# Nanobody design against an HTH arsR-type domain-containing protein

The target was an HTH arsR-type domain-containing protein from Candidatus Lokiarchaeota archaeon.

Target sequence: MADVPDDYDKFKIIFMNSMILLILNEIFKNETITVSNIGETLDIYPGTILYHLNKLKELNLVRSTKNKAGKKIFLVNIELLKIYNNFFKEPDFSKLLQGI

Starting nanobody, numbered sequentially along the chain: QVQLVESGGGPVEAGGSLRLSCAASGRTSSISNLAWFRQAPGKEREFLSVLRVSDGRTSIADSVKGRFTMSRDPAKITVYLQMNGLKPEDTAVYYCAASYWYGADLSGGALEVDDWGQGTQVTVSS

Folding the sequences together gives this model.
């Protein structure tokens, strides 16, 4: 169990939410994307998207930065996501990770 | 926790070519991107190229586009930097870098480096 996350209970609550899978899929598909664009694509309020993204950032699964054109982009820690996918049965991140 | 070892550097005449290699070992499954940087004396490290491990896509910095090409050995975790048309201003220590952070944008400004190699010296004489 050397790879158990430090905040296991917090991760479990987050990973039981299938919305995280939808949000991460949008991030993987798009080079530049805003919280509003994710919300429009998924028909979900931007505040809800932001809440989940902030939780992912707190867990060091996601970061945001700017490309050389000044557009916001999101980075994902793939190894950490793979570790958590192995501990949680739903939602299943395996298809998302295959595209990586 | 990833070890990166560069090789293939050395002296070369202006107009010549070199191929640098970077072999990764350790927890290589954590690598999302492998990249090449260089640092000339007295200057900051300069991004040159990045390769996304998942699909093999590459991006090359404008300053060396058309002269440098990055590639990967599909049988192992080894990446290469082919350098053609070398100029004295290409003289630098060349570094391999690994990033654990996946991003759809392959621009060098977004690259978050987690591990660096020791570097290999390239010296271009006129």

All structures and binding effects here are model predictions, and experiments might show something different.

## G109E/E112F

G109E/E112F, in CDR3, was predicted to stabilize the complex relative to the starting design. G109 had only grazed target K66, whereas the glutamate lay against target K68, a plausible charge match. F112 gave up the salt bridge from E112 to target R63 but still packed against that arginine, as aromatic rings often do. Either mutation could have supplied the gain, and the pair became the reference.

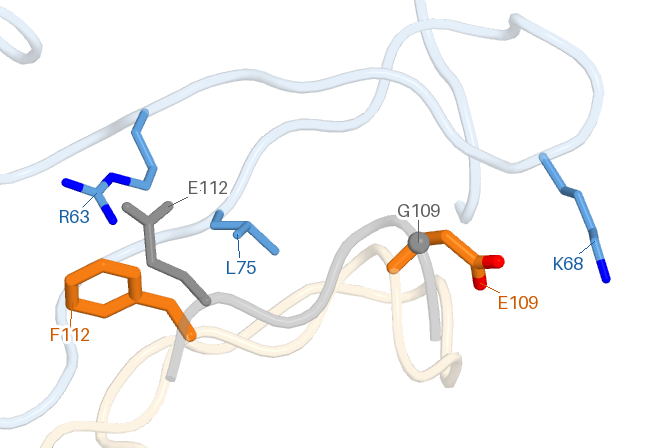
G109E and E112F beside target R63, K68 and L75, with old side chains gray, new ones orange and target residues blue. Only one of the repeated predictions is pictured each time, with dashes for its possible hydrogen bonds; a bond that most other predictions lack is treated as absent in the text.

## S29T/G103E

The S29T/G103E candidate was expected to be a much weaker binder and was dropped. In the reference, CDR1 residue S29 made a backbone-mediated hydrogen bond to target K82, and CDR3 residue G103 skimmed target F74 and L75. The candidate could not be placed reliably, so a poor fit of glutamate beside those hydrophobic residues was only a possible explanation.

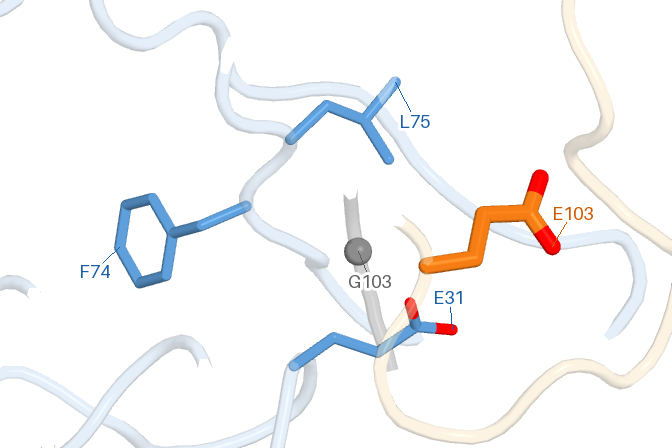
G103E with target E31, F74 and L75.

## S30L/Y102L

S30L/Y102L was predicted to destabilize the complex severely. S30 in CDR1 had rested on target E79. Y102 in CDR3 had packed against target F28, I78 and I100, with a backbone-to-backbone hydrogen bond to V76. Leucine may have filled that hydrophobic patch less well than a ring, but the new pose was uncertain and S30L could also have been responsible.

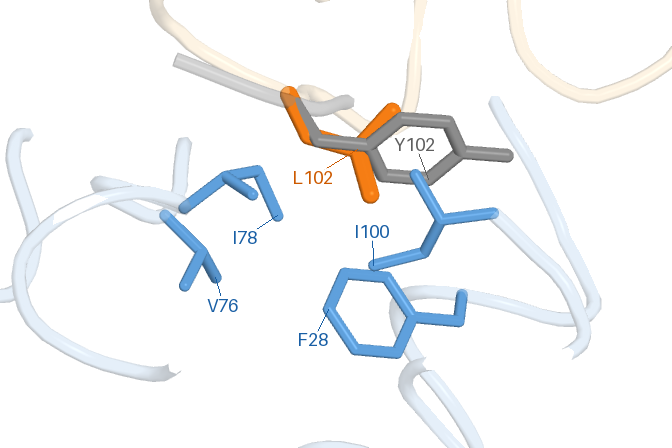
Y102L with target F28, V76, I78 and I100.

## R27S

With R27S in CDR1, predicted binding was essentially unchanged. R27 had formed a salt bridge with target E79 in the starting design but hardly reached it in the reference. Serine made no persistent contact, and binder A104 lost its packing on target N30. The arginine appeared to contribute little, though the reference retained it.

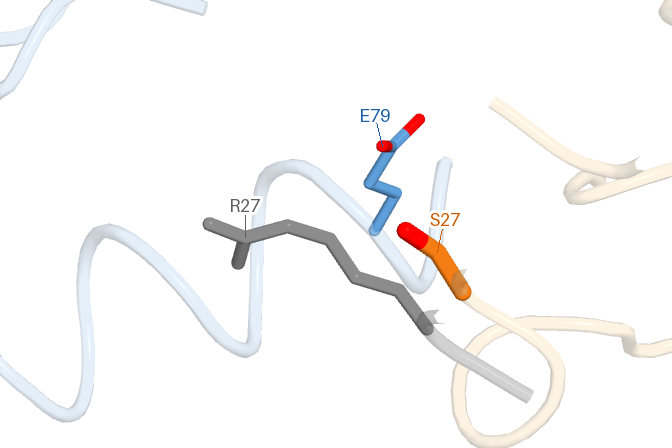
R27S with target E79.

## W101I/Y102L

A far weaker binder was expected from W101I/Y102L. In the reference, W101 of CDR3 spread across target N60 through R63 and L75 through N77, while Y102 covered the adjoining hydrophobic patch. No dependable pose emerged for the candidate. Replacing both broad rings with smaller aliphatic side chains probably removed too much central packing.

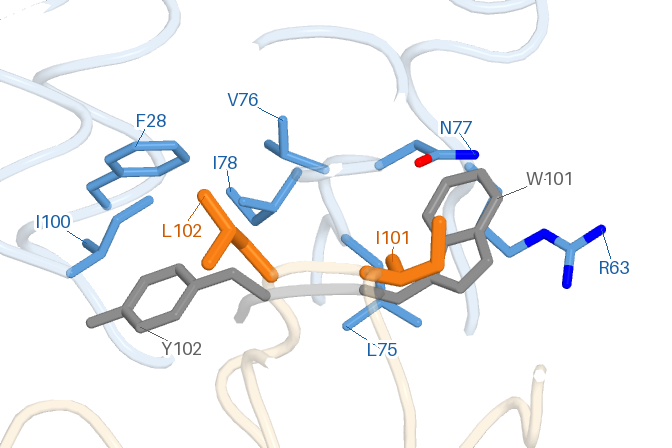
W101I and Y102L, laid onto the earlier design's pose, with target F28, R63, L75, V76, N77, I78 and I100.

## S54W/F112M

S54W/F112M was predicted to destabilize the complex. S54 in CDR2 had packed against target I100, and F112 against target R63. Tryptophan may have been too bulky at the first site, or methionine a poorer partner for arginine at the second. With the binding arrangement unresolved, neither idea could be checked.

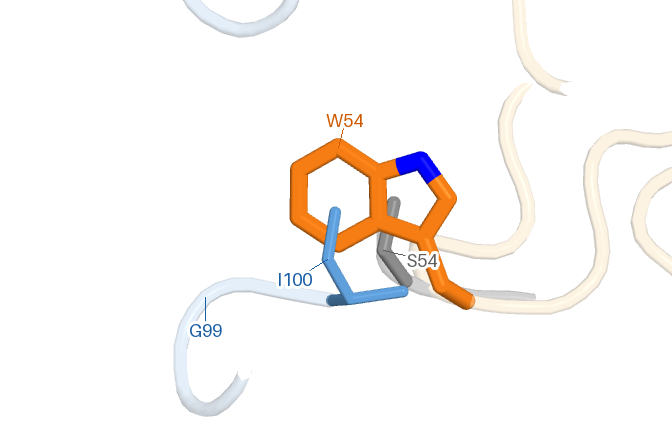
S54W with target G99 and I100.

## S29I/Y102T

The S29I/Y102T candidate was expected to be a substantially weaker binder. Its position on the target was unclear, leaving the fate of the hydrogen bond from binder residue 29 to target K82 unknown. Threonine was probably too short to replace the tyrosine ring against target F28, I78 and I100, although its effect was not isolated.

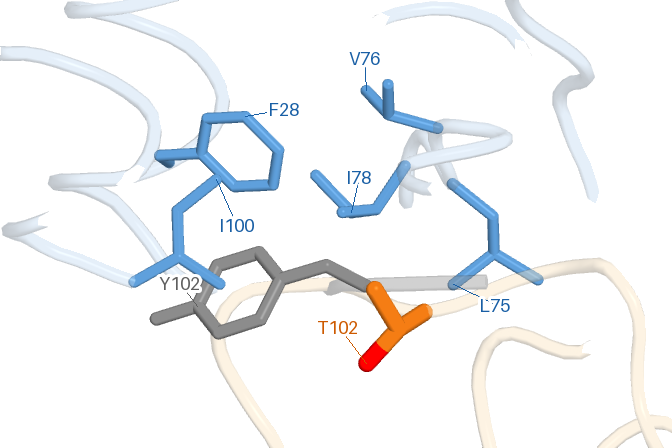
Y102T with target F28, L75, V76, I78 and I100.

## S29I/S32E

Destabilization was also predicted for S29I/S32E, both in CDR1. S29 had bonded to target K82, and S32 had lightly touched target I78. The candidate gave no trustworthy pose. Since binder Y102 was retained, the loss suggested that CDR1 had constraints of its own, perhaps little room for isoleucine or little tolerance for an acid near target I78 and E79.

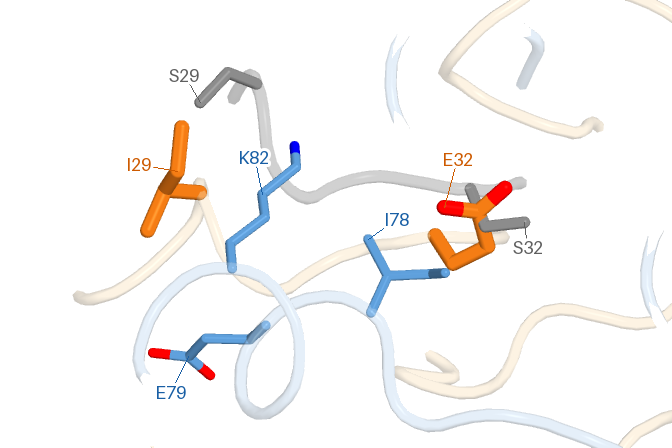
S29I and S32E with target I78, E79 and K82.

## A104V

A104V in CDR3 was predicted to neither stabilize nor destabilize the complex appreciably. Alanine had packed on target N30 and E31, and valine extended that contact to F28. Meanwhile, binder S54 lost its packing on target I100, and binder D105 its hydrogen bond to target N67. These changes may have cancelled out, and the reference stayed as it was.

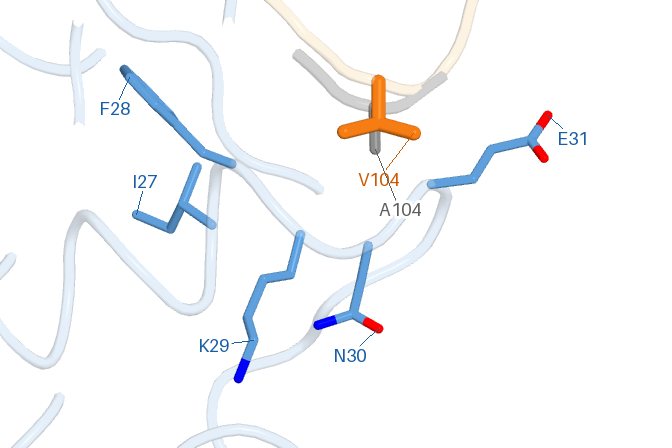
A104V with target I27, F28, K29, N30 and E31.

## G103S/A104R

G103S/A104R was expected to be a stronger binder and became the reference. Like the glycine, S103 only brushed target F74 and L75, now along with I73. R104 kept alanine's contacts with target N30 and E31, added K29, and hydrogen-bonded to the backbone of target F28. A long, positive hydrogen-bond donor plausibly suited this polar loop, though the two mutations were not separated.

Elsewhere, binder A110 gained packing on target I73. Binder D105 lost its hydrogen bond to target N67 and sat close to the like-charged target E31.

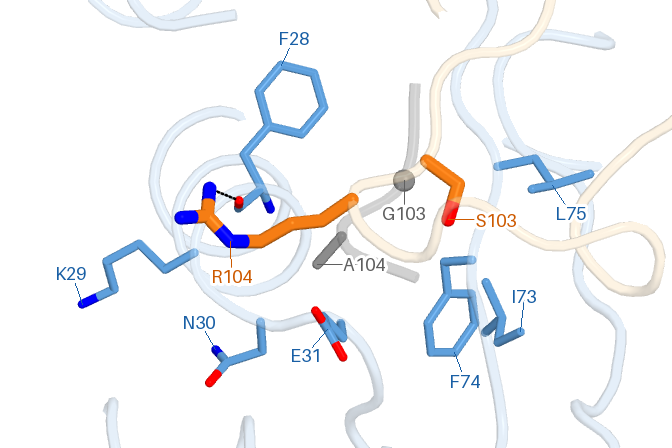
G103S and A104R with target F28, K29, N30, E31, I73, F74 and L75.

## A110I/F112W

A110I/F112W, in CDR3, was predicted to destabilize the complex relative to the new reference. Alanine had packed only on target I73, while isoleucine also reached T65 and N67. Tryptophan stayed on target R63, as phenylalanine had. Binder D105 lost its packing on target I73, so the added bulk may have displaced part of the loop.

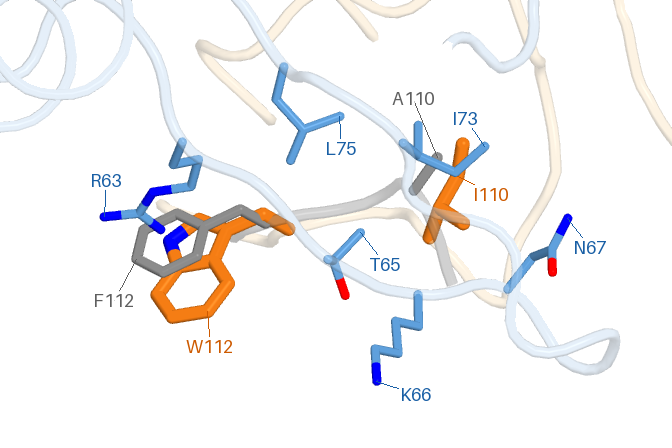
A110I and F112W with target R63, T65, K66, N67, I73 and L75.

## S103M

S103M alone was expected to make a weaker binder. Serine had skimmed target I73, F74 and L75, and methionine made only glancing contact with E31 and L75. Binder R104 gained a backbone-mediated hydrogen bond to target E31, but packing was lost between binder R104 and target N30, binder D105 and target I73, and binder E109 and target N67. A small residue at 103 apparently let its neighbours settle better.

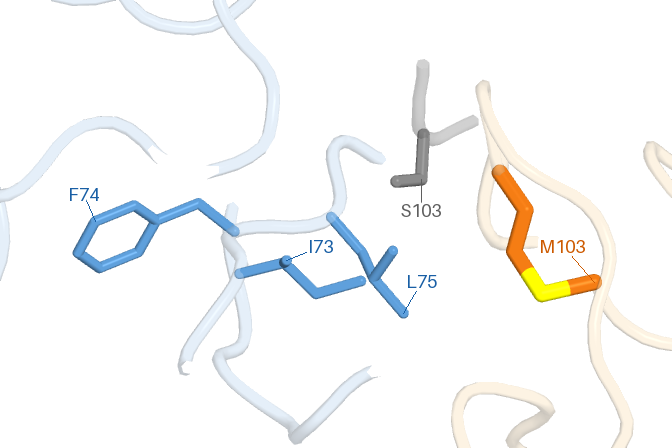
S103M with target I73, F74 and L75.

## S29Y/Y102W

For S29Y/Y102W, the prediction was a greatly destabilized complex. Y29 packed on target E79, which serine had only grazed in this reference. W102 preserved the tyrosine's contacts with target F28, I78 and I100 and its backbone hydrogen bond to V76. These contacts did not explain the large loss.

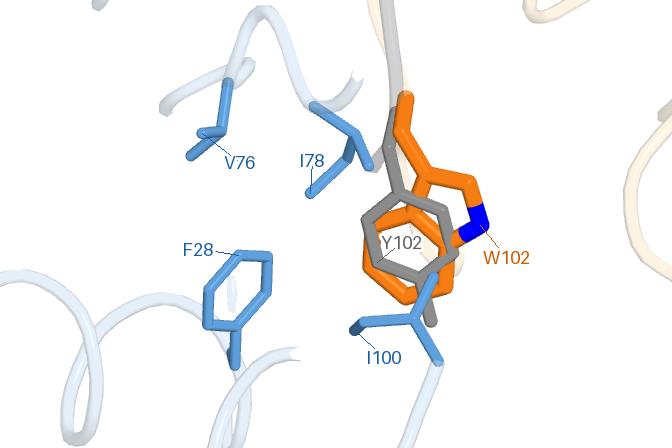
Y102W with target F28, V76, I78 and I100.

## Y102G/D105K

Y102G/D105K was expected to be a far weaker binder, and its placement was unreliable. D105 in CDR3 had packed on target E31 and I73, and lysine could in principle have relieved the repulsion with E31. Glycine, however, removed the whole side chain that had covered target F28, I78 and I100. That probably dominated, leaving the value of D105K unknown.

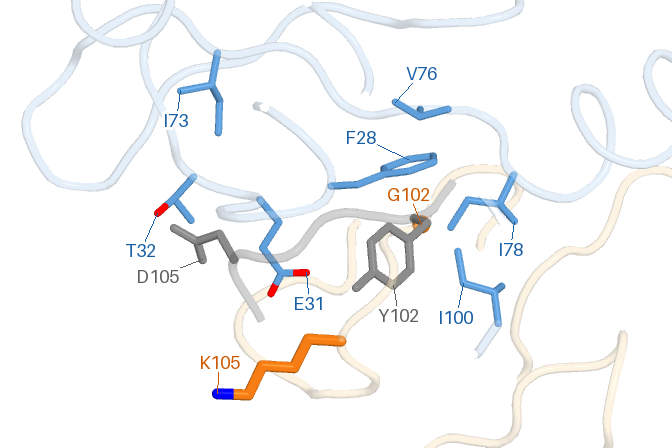
Y102G and D105K with target F28, E31, T32, I73, V76, I78 and I100.

## S54D

The single mutation S54D was predicted to destabilize the complex. Serine and aspartate both made only marginal contact with target I100, and the close approach of binder D105 to target E31 disappeared, so the contacts offered no clear cause. Because I100 ended the target chain, its terminal carboxylate may have repelled the new acid.

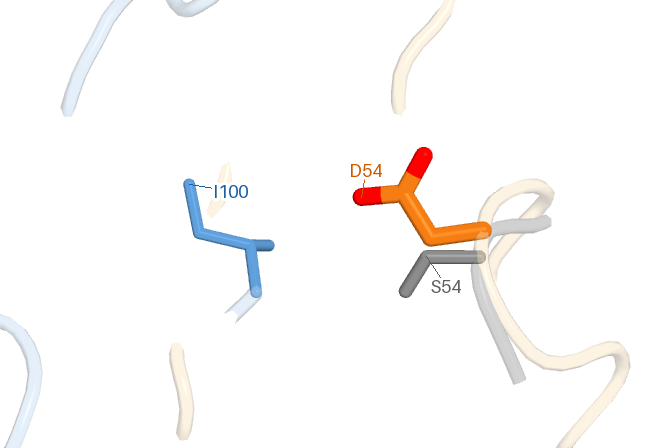
S54D with target I100.

## D55S/Y100K

A stronger binder was expected from D55S/Y100K, which became the reference. Neither aspartate nor serine at CDR2 position 55 touched the target consistently, but neighbouring S54 gained a hydrogen bond to the backbone of target I100. In CDR3, Y100 had skimmed target V76, N77 and I78, whereas lysine packed on N77. Removing an acid near the target's chain end and replacing a loosely engaged ring were both plausible contributions.

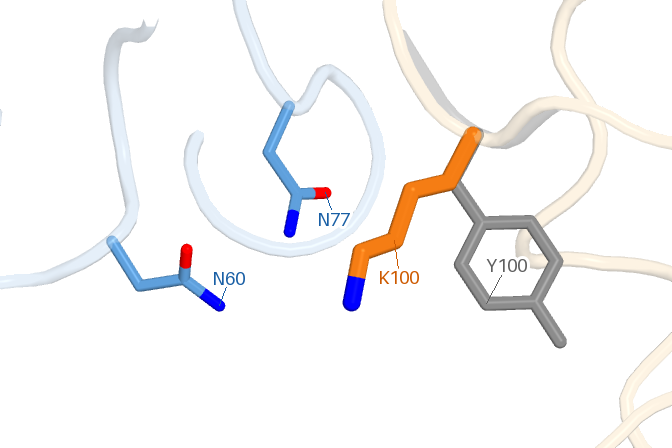
Y100K with target N60 and N77.

## S32G/A110V

S32G/A110V was predicted to destabilize the complex sharply. Glycine lost the faint contact of S32 with target I78 and may have loosened CDR1. V110 extended from target I73 to T65 and N67, as isoleucine had earlier. Both branched residues had thus added contacts in candidates that fared worse, which hinted at crowding, although neither was tried alone.

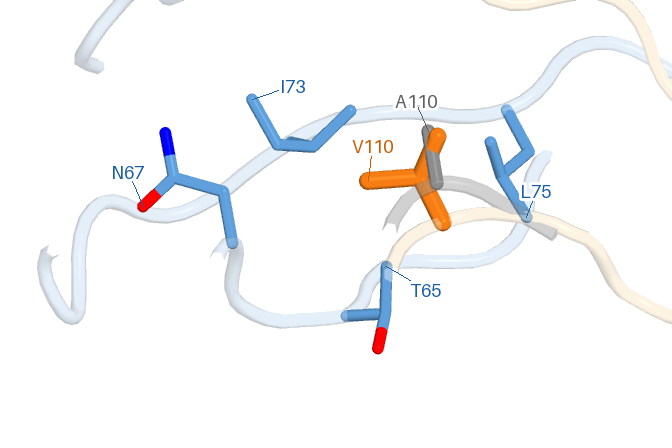
A110V with target T65, N67, I73 and L75.

## K100V

With K100V, the nanobody was expected to be a stronger binder, and the mutation was kept. Lysine had packed on target N77. Valine instead packed on target E79 and formed a backbone-to-backbone hydrogen bond with I78. Valine favors an extended backbone, so it may have helped align this part of CDR3 with the target, alongside the bond from binder Y102 to target V76.

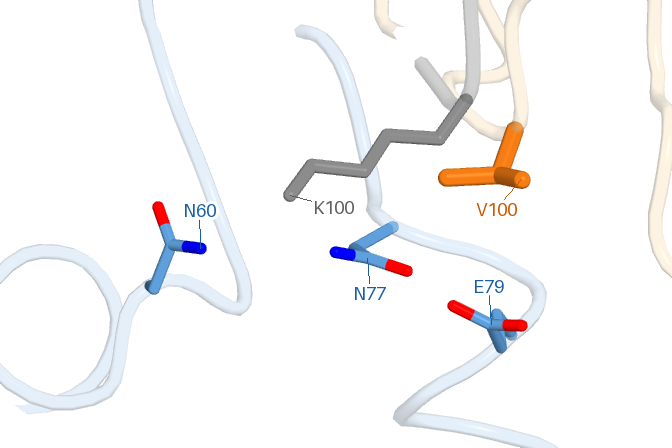
K100V with target N60, N77 and E79.

## Final design

The K100V candidate was the best overall, carrying D55S/Y100V/G103S/A104R/G109E/E112F relative to the start. It was expected to be a much stronger binder than the starting nanobody, and its interface was predicted with confidence.

Final sequence: QVQLVESGGGPVEAGGSLRLSCAASGRTSSISNLAWFRQAPGKEREFLSVLRVSSGRTSIADSVKGRFTMSRDPAKITVYLQMNGLKPEDTAVYYCAASVWYSRDLSGEALFVDDWGQGTQVTVSS

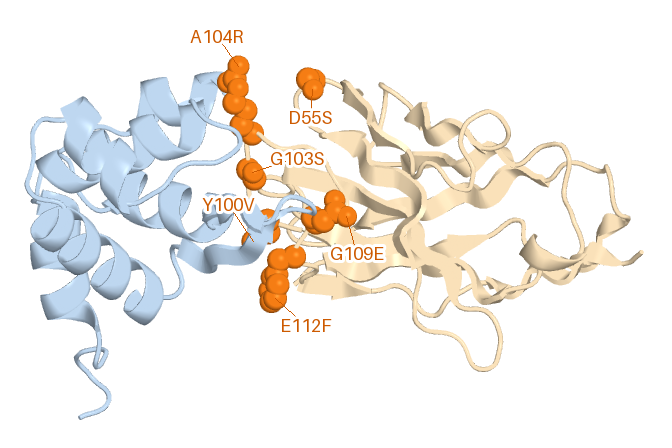
The final complex, with the target pale blue, the binder pale orange and side chains that differ from the start as orange spheres.

## What the predictions favored

CDR3 carried most of the interface. The predictions favored W101 across target N60 through R63 and L75 through N77, Y102 against target F28, I78 and I100, and a compact valine at binder position 100. The backbones of binder V100 and Y102 paired with target I78 and V76. Every candidate that replaced W101 or Y102 fared far worse, though each carried a second mutation.

Around that core, the favored binder residues were a small side chain at 103, arginine at 104 against target K29 through E31, glutamate at 109 near target K68, and phenylalanine at 112 on target R63. These arrived in pairs, so their individual contributions remained uncertain. In CDR2, serines at 54 and 55 accompanied a hydrogen bond to the backbone of target I100. In CDR1, S29 bonded to target K82 and S30 packed on target E79, while R27 seemed dispensable despite its salt bridge to E79 in the final model.

The clearest things to avoid in the binder were methionine at 103 and aspartate at 54, each unfavorable alone. Paired mutations also argued against branched residues at 110 and against replacing S29 or S32. Touching more of the target did not by itself improve predicted binding.